A binder for this site on the Stage 0 sporulation protein A homolog from Lacrimispora amygdalina faces a mixed chemical problem. Greasy helix and strand surfaces lie beside acidic and basic side chains, so it must cover the hydrophobic patches without leaving polar groups buried and unpaired.

Target sequence: MIKIAVCDDDDKMILELKNKISGYMNETSYKAGIYAFSCAEDLLKSDILFDIVFLDIQMGGMTGMEAAKRIRQSGSECFLIFVTVLKEYVYDAFSVEASDYLLKPINSLSKPAAAKAKHRNF

The binder is a nanobody, whose loops CDR1, CDR2 and CDR3 are held on a framework. Its residues are numbered sequentially, not by an antibody scheme.

Starting sequence: EVQLVESGGGLVQPGGSLRLSCAASDYLSNFNIMGWYRQAPGKGREFVAAIFRLGSLIYADSVKGRFTISRDNSKNTVYLQMNSLRAEDTAVYYCAASKRGSGGPPYWGQGTQVTVSS

Structure prediction before any mutation:
Amino acid sequence: MIKIAVCDDDDKMILELKNKISGYMNETSYKAGIYAFSCAEDLLKSDILFDIVFLDIQMGGMTGMEAAKRIRQSGSECFLIFVTVLKEYVYDAFSVEASDYLLKPINSLSKPAAAKAKHRNF
Amino acid sequence: EVQLVESGGGLVQPGGSLRLSCAASDYLSNFNIMGWYRQAPGKGREFVAAIFRLGSLIYADSVKGRFTISRDNSKNTVYLQMNSLRAEDTAVYYCAASKRGSGGPPYWGQGTQVTVSS
């Protein structure tokens, strides 16, 4: 079972991402658990080993970029996917080894990440 | 040790086209991100374009619609097709790459000069 985190302080975005991910996973043979977090602190407190993390950058409190750095410092090699309106953090994405960078608004063509993340030697 | 070697720069007239290449000494599948930055005289290095392992393409607003980033995994090469070139595109263009699992800083090439002048 693929374990997927979605972290965004906007409840509408969380719902949109969960629906898009669920829709894609239902078309595949992969089973997924989707776990939602409204802040980076709650994501980091989770003891679940996520395979994929969808992460907004601009959040109240800890930013998604700070959370991404902490995720990597813990030794995690999860597929890290930024979902944001901001282009200015692409350089920082290099240092946290982000696997994708999705600009909001998310459209119906933004779902391939879950299937690709299953094949880590992409 | 990863090496990135840029090529394809040169002198071109406004409105012209150039194709830059960045040859990597390792398989492209070992990188999460590859991209292009540029530095004009007297300015800081600025983002141009990036291609992410999972397929997203991100462009700076100043080049969107004119530049296209792509890759050829069989040649371990990333390309930047630059069309409708303008004087403000004059810069040294650098290839950058983030290696999967390294935890270290990005790798940089030595740069290739692009000059847009009549």

All structures and binding outcomes here are computed estimates, and none has been measured. Each variant makes one swap in the baseline, the best design so far, and replaces it only by outperforming it.

## S56D

What happens when S56D puts an acid in CDR2?

Prediction: The variant scores far below the baseline. Binder S56 hydrogen-bonds to target D100 and the backbone of target Y101, while the aspartate variant has no reliable pose. A carboxylate probably repels D100, and it cannot donate hydrogen bonds as the hydroxyl does.

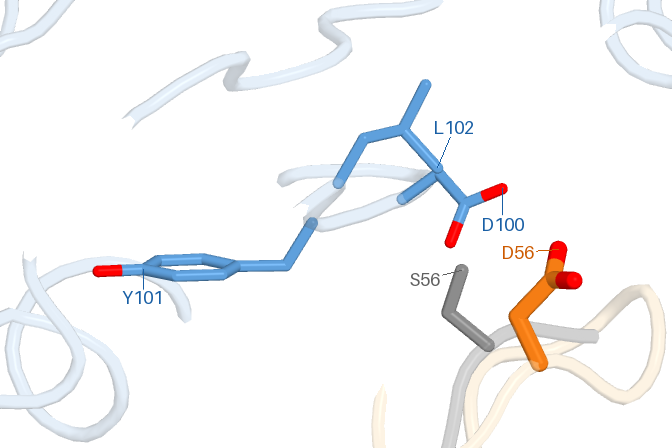
S56D overlaid on the earlier pose near target D100, Y101 and L102, with the old side chain gray, the new one orange and the target blue. In every panel, a dashed line is a polar contact in that particular model; the description keeps to bonds found in a majority of the models.

## S98M

How does a longer side chain, S98M, fare in CDR3?

Prediction: It is expected to reduce affinity sharply. Binder S98 rests against target F94 and hydrogen-bonds to its backbone. With methionine, the complex cannot be modelled confidently, perhaps because the space is too tight.

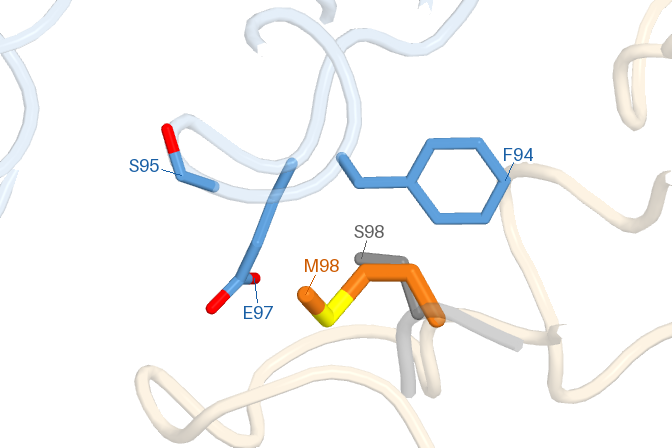
S98M beside target F94, S95 and E97.

## K99R

Does it matter which base CDR3 carries, as in K99R?

Prediction: The two score about the same, so lysine stays. Both keep a positive charge and only graze target E97, leaving little to tell them apart.

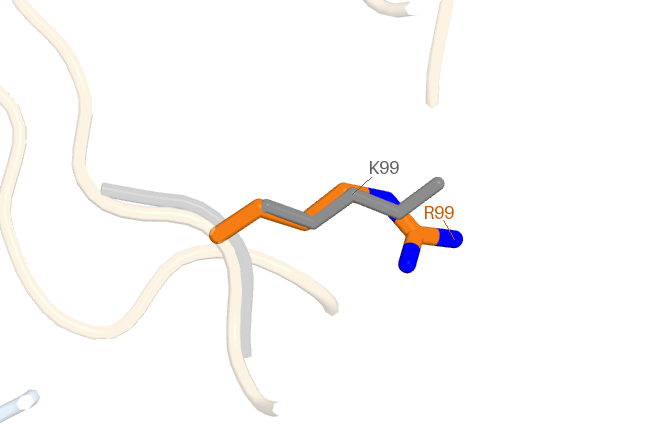
K99R, with no target residue near enough to draw.

## F52N

What does trading a CDR2 ring for an amide, F52N, do?

Prediction: The calculation strongly disfavors it. Binder F52 nestles among target V90, A93, S99, D100 and Y101, and no dependable pose emerges with asparagine. A small polar group likely leaves this partly hydrophobic surface poorly covered.

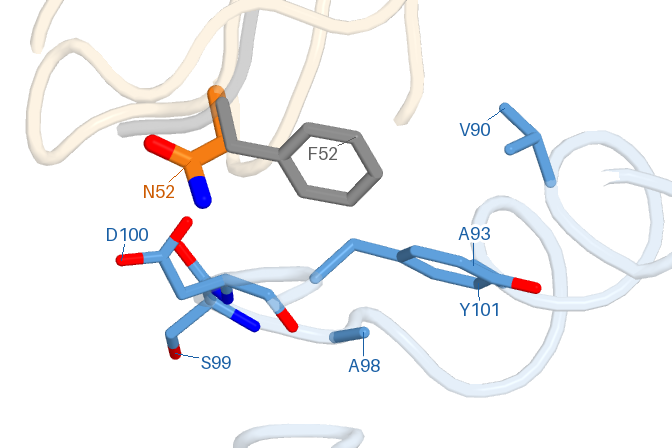
F52N overlaid on the earlier pose, among target V90, A93 and A98 through Y101.

## P106A

What follows when P106A removes a proline ring from CDR3?

Prediction: The variant underperforms in silico. Binder P106 lies against target Y91 and F94, whereas alanine reaches only F94. Binder Y59 also loses its backbone hydrogen bond to target K87. Proline may supply both nonpolar surface and loop stiffness.

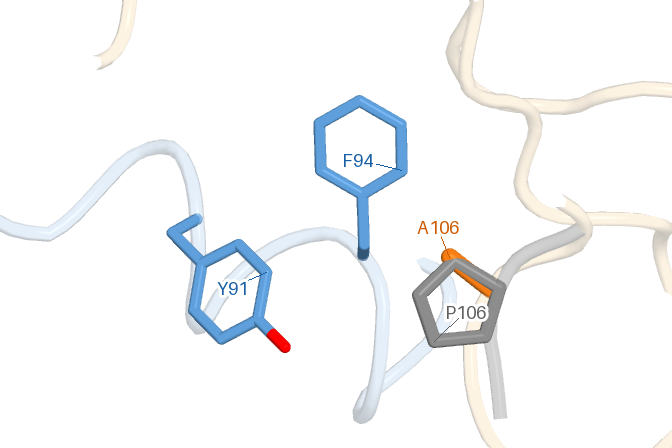
P106A beside target Y91 and F94.

## G103D

How does CDR3 respond to an added acid, G103D?

Prediction: The swap is predicted to impair binding. The backbone of binder G103 hydrogen-bonds to target E97, but the variant's placement is uncertain. Aspartate could repel that glutamate or restrict a turn that glycine makes easily.

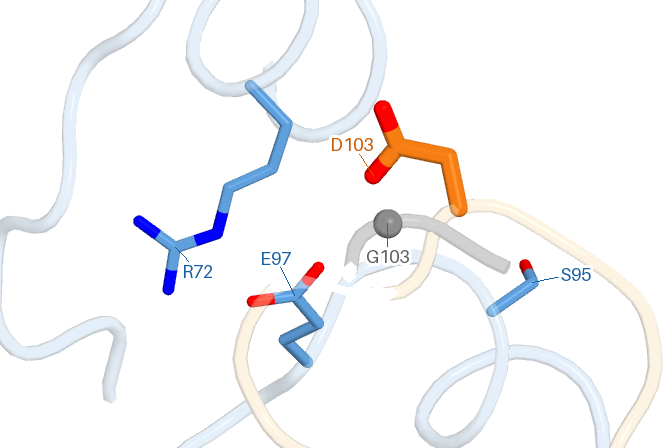
G103D near target R72, S95 and E97.

## R53S

What is the effect of shortening a CDR2 arginine with R53S?

Prediction: It comes out roughly level with the baseline and is not kept. Binder R53 leans on target F79, while serine merely brushes target S99 and K116. The arginine's contact appears dispensable.

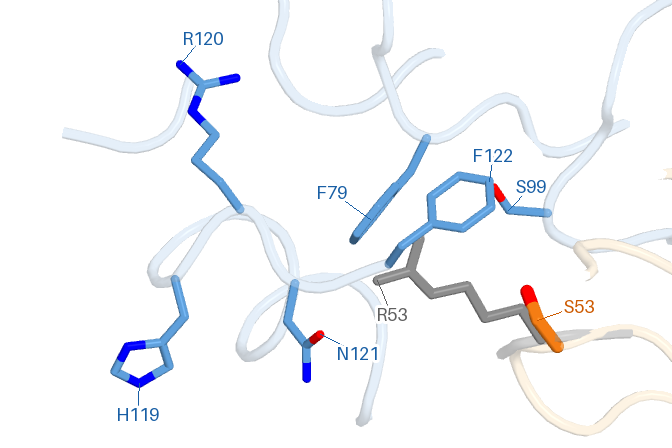
R53S with target F79, S99 and H119 through F122.

## P106D

How does a charge at the CDR3 proline, P106D, compare?

Prediction: It falls far below the baseline. Proline's contacts with target Y91 and F94 give way to a complex with no trustworthy pose. The penalty exceeds alanine's, plausibly because a carboxylate must shed water against aromatic rings that offer little in return.

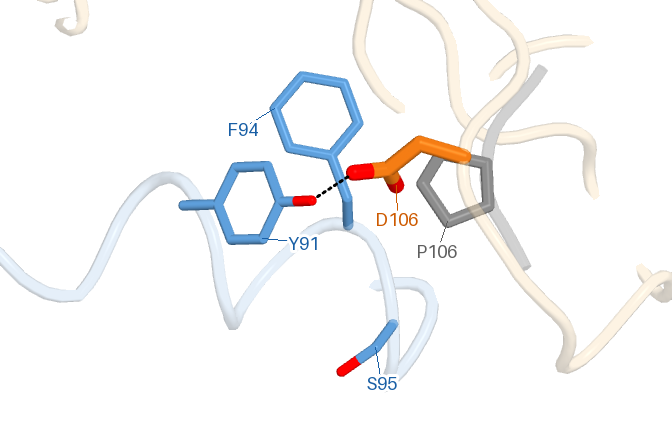
P106D near target Y91, F94 and S95.

## S56K

What about a positive charge in CDR2, through S56K?

Prediction: A large drop in affinity is expected. Lysine might seem a natural partner for target D100, yet no convincing pose replaces serine's hydrogen bonds to D100 and Y101. With both charges disfavored, the position probably depends on serine's small size and hydroxyl geometry.

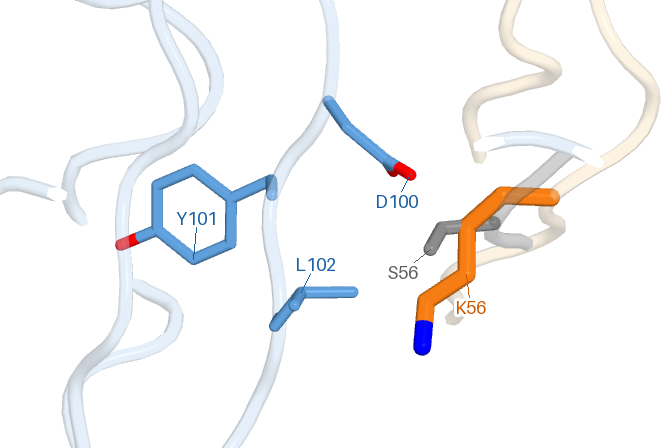
S56K near target D100, Y101 and L102.

## F52M

Can a flexible hydrophobe stand in for the CDR2 ring in F52M?

Prediction: The variant underperforms badly in silico. Methionine yields no settled pose in which to reproduce phenylalanine's packing against target V90, A93 and S99 through Y101. Greasiness alone seems insufficient, which suggests that the flat ring's shape matters.

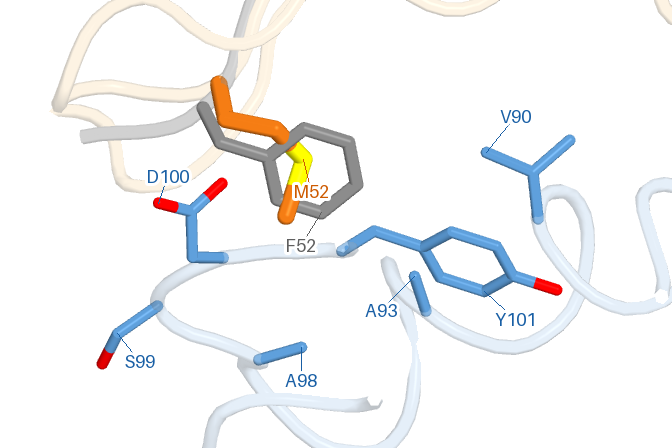
F52M among target V90, A93 and A98 through Y101.

## I33L

Does moving a branch point in CDR1, I33L, make a difference?

Prediction: The calculation disfavors leucine. Binder I33 sits against target A93 and F94, and the variant cannot be placed with confidence. The two side chains are isomers, so the likely issue is fit: isoleucine branches closer to the backbone.

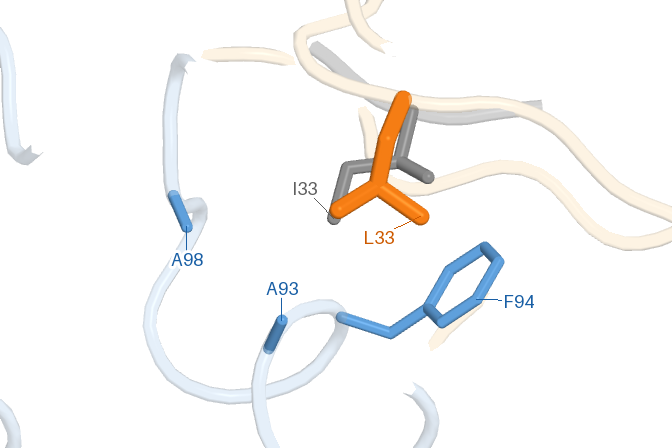
I33L beside target A93, F94 and A98.

## S98A

What happens when S98A strips a hydroxyl from CDR3?

Prediction: The swap is expected to enhance affinity, and it joins the baseline. Alanine gives up serine's hydrogen bond to the backbone of target F94 but still packs against that residue. Elsewhere, binder N32 gains contact with target S99 and binder S102 hydrogen-bonds to target E97, while binder F52 loses touch with target V90.

Given methionine's result, a small nonpolar group seems to suit this spot. The serine's bond may not have repaid the cost of taking its hydroxyl out of water.

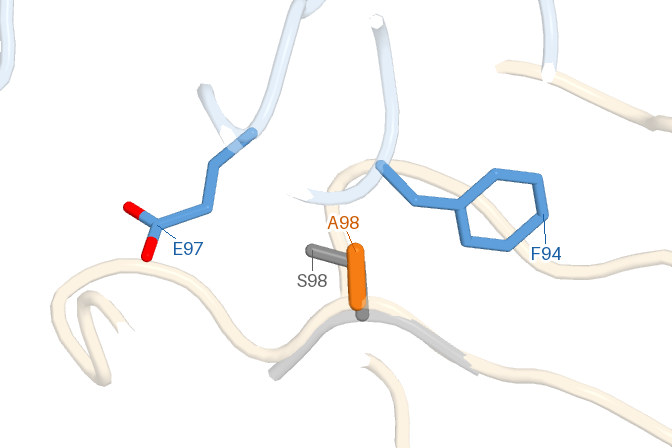
S98A beside target F94 and E97.

## F31I

How does replacing a CDR1 aromatic, F31I, play out?

Prediction: It outperforms the baseline in silico and is carried forward alongside S98A. Neither side chain touches the target consistently. Binder N32 even loses its packing on target A98 and S99, and binder G101 loses a backbone hydrogen bond to target E97. The contacts do not explain the gain, though an effect on loop shape is possible.

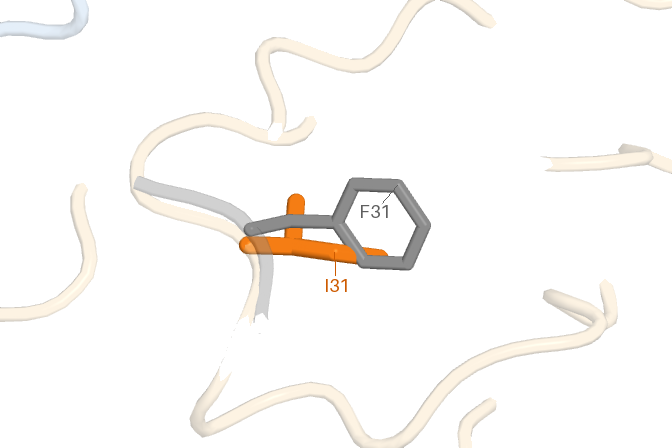
F31I, with no target residue within drawing range.

## G55F

What does adding a ring to CDR2 with G55F bring?

Prediction: The variant scores below the baseline. Like glycine, phenylalanine only skims target D100, so its bulk buys no new packing. The cost may lie in the turn between binder L54 and S56, where glycine allows unusual backbone angles.

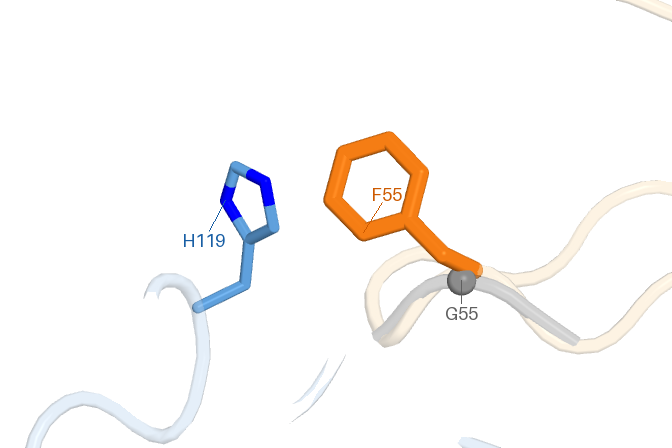
G55F near target H119, with the old binder overlaid on the new pose.

## G101R

How does a long, basic side chain, G101R, do in CDR3?

Prediction: It is predicted to impair binding severely. Glycine hardly meets target E77 and E97, whereas arginine packs and forms a salt bridge with E77, and its backbone hydrogen-bonds to E97. Binder R53 loses contact with target F79.

These mostly attractive changes do not account for the drop. Lost loop flexibility is one possibility, and an exposed salt bridge often adds little because water competes for both charges.

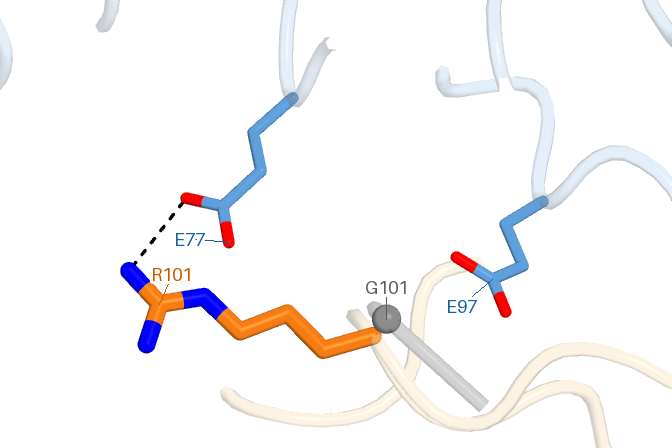
G101R beside target E77 and E97.

## K99H

What comes of exchanging the CDR3 lysine for a ring in K99H?

Prediction: The swap is expected to reduce affinity. Histidine, like lysine, only grazes target E97. Binder G101 regains its backbone bond to E97, and binder R53 leaves target F79. Since arginine was tolerated here, the largely neutral histidine may forfeit a longer-range attraction to the target's acids.

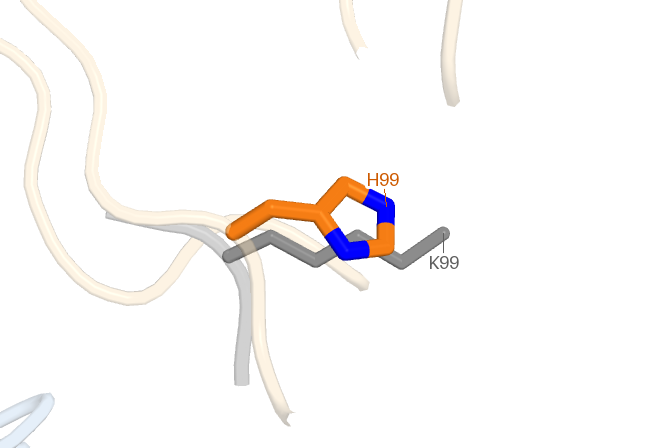
K99H, with no target residue close enough to show.

## F52Y

What does one extra hydroxyl on the CDR2 ring, F52Y, change?

Prediction: The calculation heavily disfavors tyrosine. In this baseline, binder F52 is surrounded by target A93 and A98 through Y101, and the variant finds no credible pose. The hydroxyl may clash or be buried without a partner. Together with asparagine and methionine, this suggests a pocket closely matched to phenylalanine.

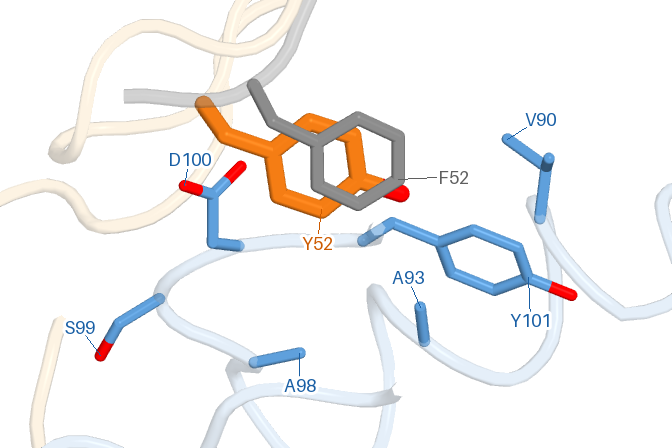
F52Y among target V90, A93 and A98 through Y101.

## A97L

How does a larger hydrophobe at the base of CDR3, A97L, fare?

Prediction: It underperforms the baseline in silico. Leucine makes only the same glancing contact with target F94 as alanine, although binder G101 recovers its backbone bond to target E97. The contacts leave the loss unexplained; crowding within the binder is a possibility.

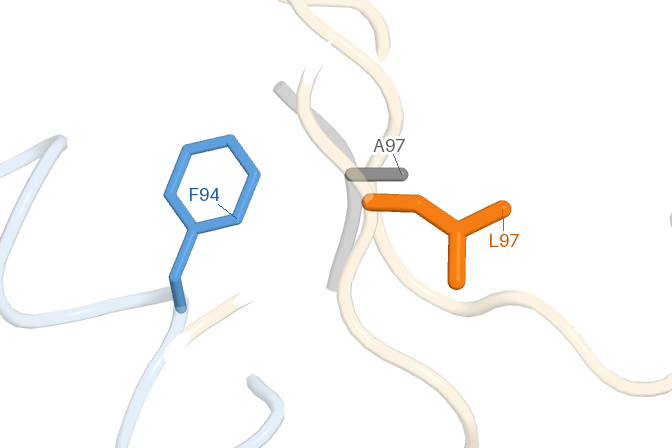
A97L near target F94.

## N32M

What happens when N32M makes a polar CDR1 position greasy?

Prediction: Modelled binding is essentially unchanged, and asparagine stays. Binder N32 packs against target E97 and hydrogen-bonds to its backbone. Methionine drops the bond but touches both E97 and S99, while binder R53 slips off target F79. Added packing may offset the lost bond.

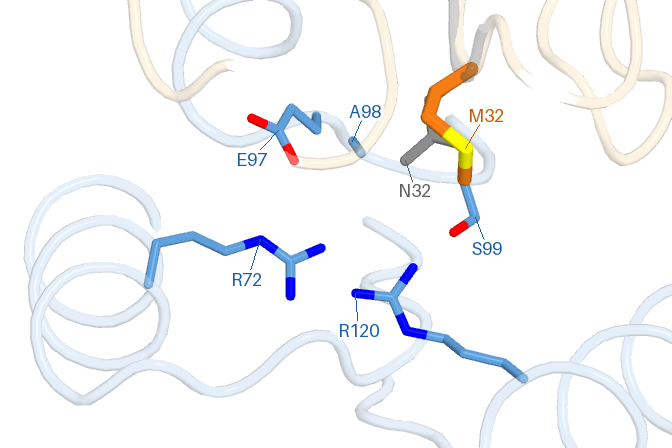
N32M near target R72, E97, A98, S99 and R120.

## What this target wants

The best design carries S98A and F31I. It scores far above the starting nanobody, and its predicted interface is moderately confident.

Final sequence: EVQLVESGGGLVQPGGSLRLSCAASDYLSNINIMGWYRQAPGKGREFVAAIFRLGSLIYADSVKGRFTISRDNSKNTVYLQMNSLRAEDTAVYYCAAAKRGSGGPPYWGQGTQVTVSS

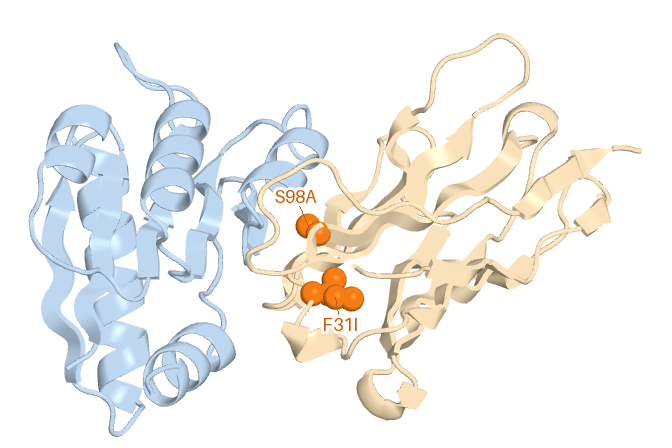
The final complex, with the target pale blue, the binder pale orange and the changed side chains as orange spheres.

The predictions favor closely fitted nonpolar side chains over the target's helical patch. Around target Y91, A93 and F94, that means isoleucine at binder position 33, alanine at 98 and proline at 106. Framework residues Y37, F47 and W108 also cover this face, though they are untested.

Along the target's S99 to Y101 stretch, the calculations favor phenylalanine at binder position 52 and serine at 56, with every replacement tried strongly disfavored. Binder L54 and I58 add packing here, and binder D61 and R100 form salt bridges with target K87 and E77, all likewise untested.

Away from the tightest contacts, the predictions prefer glycine at binder positions 55, 101 and 103, alanine at 97, a positive charge at 99 and, for unclear reasons, isoleucine at 31. Positions 32 and 53 each tolerate a very different side chain. The changes to avoid are extra bulk in tight spaces or at glycines, acids beside target D100, E97 or the aromatic patch, and a positive charge added simply because an acid lies nearby.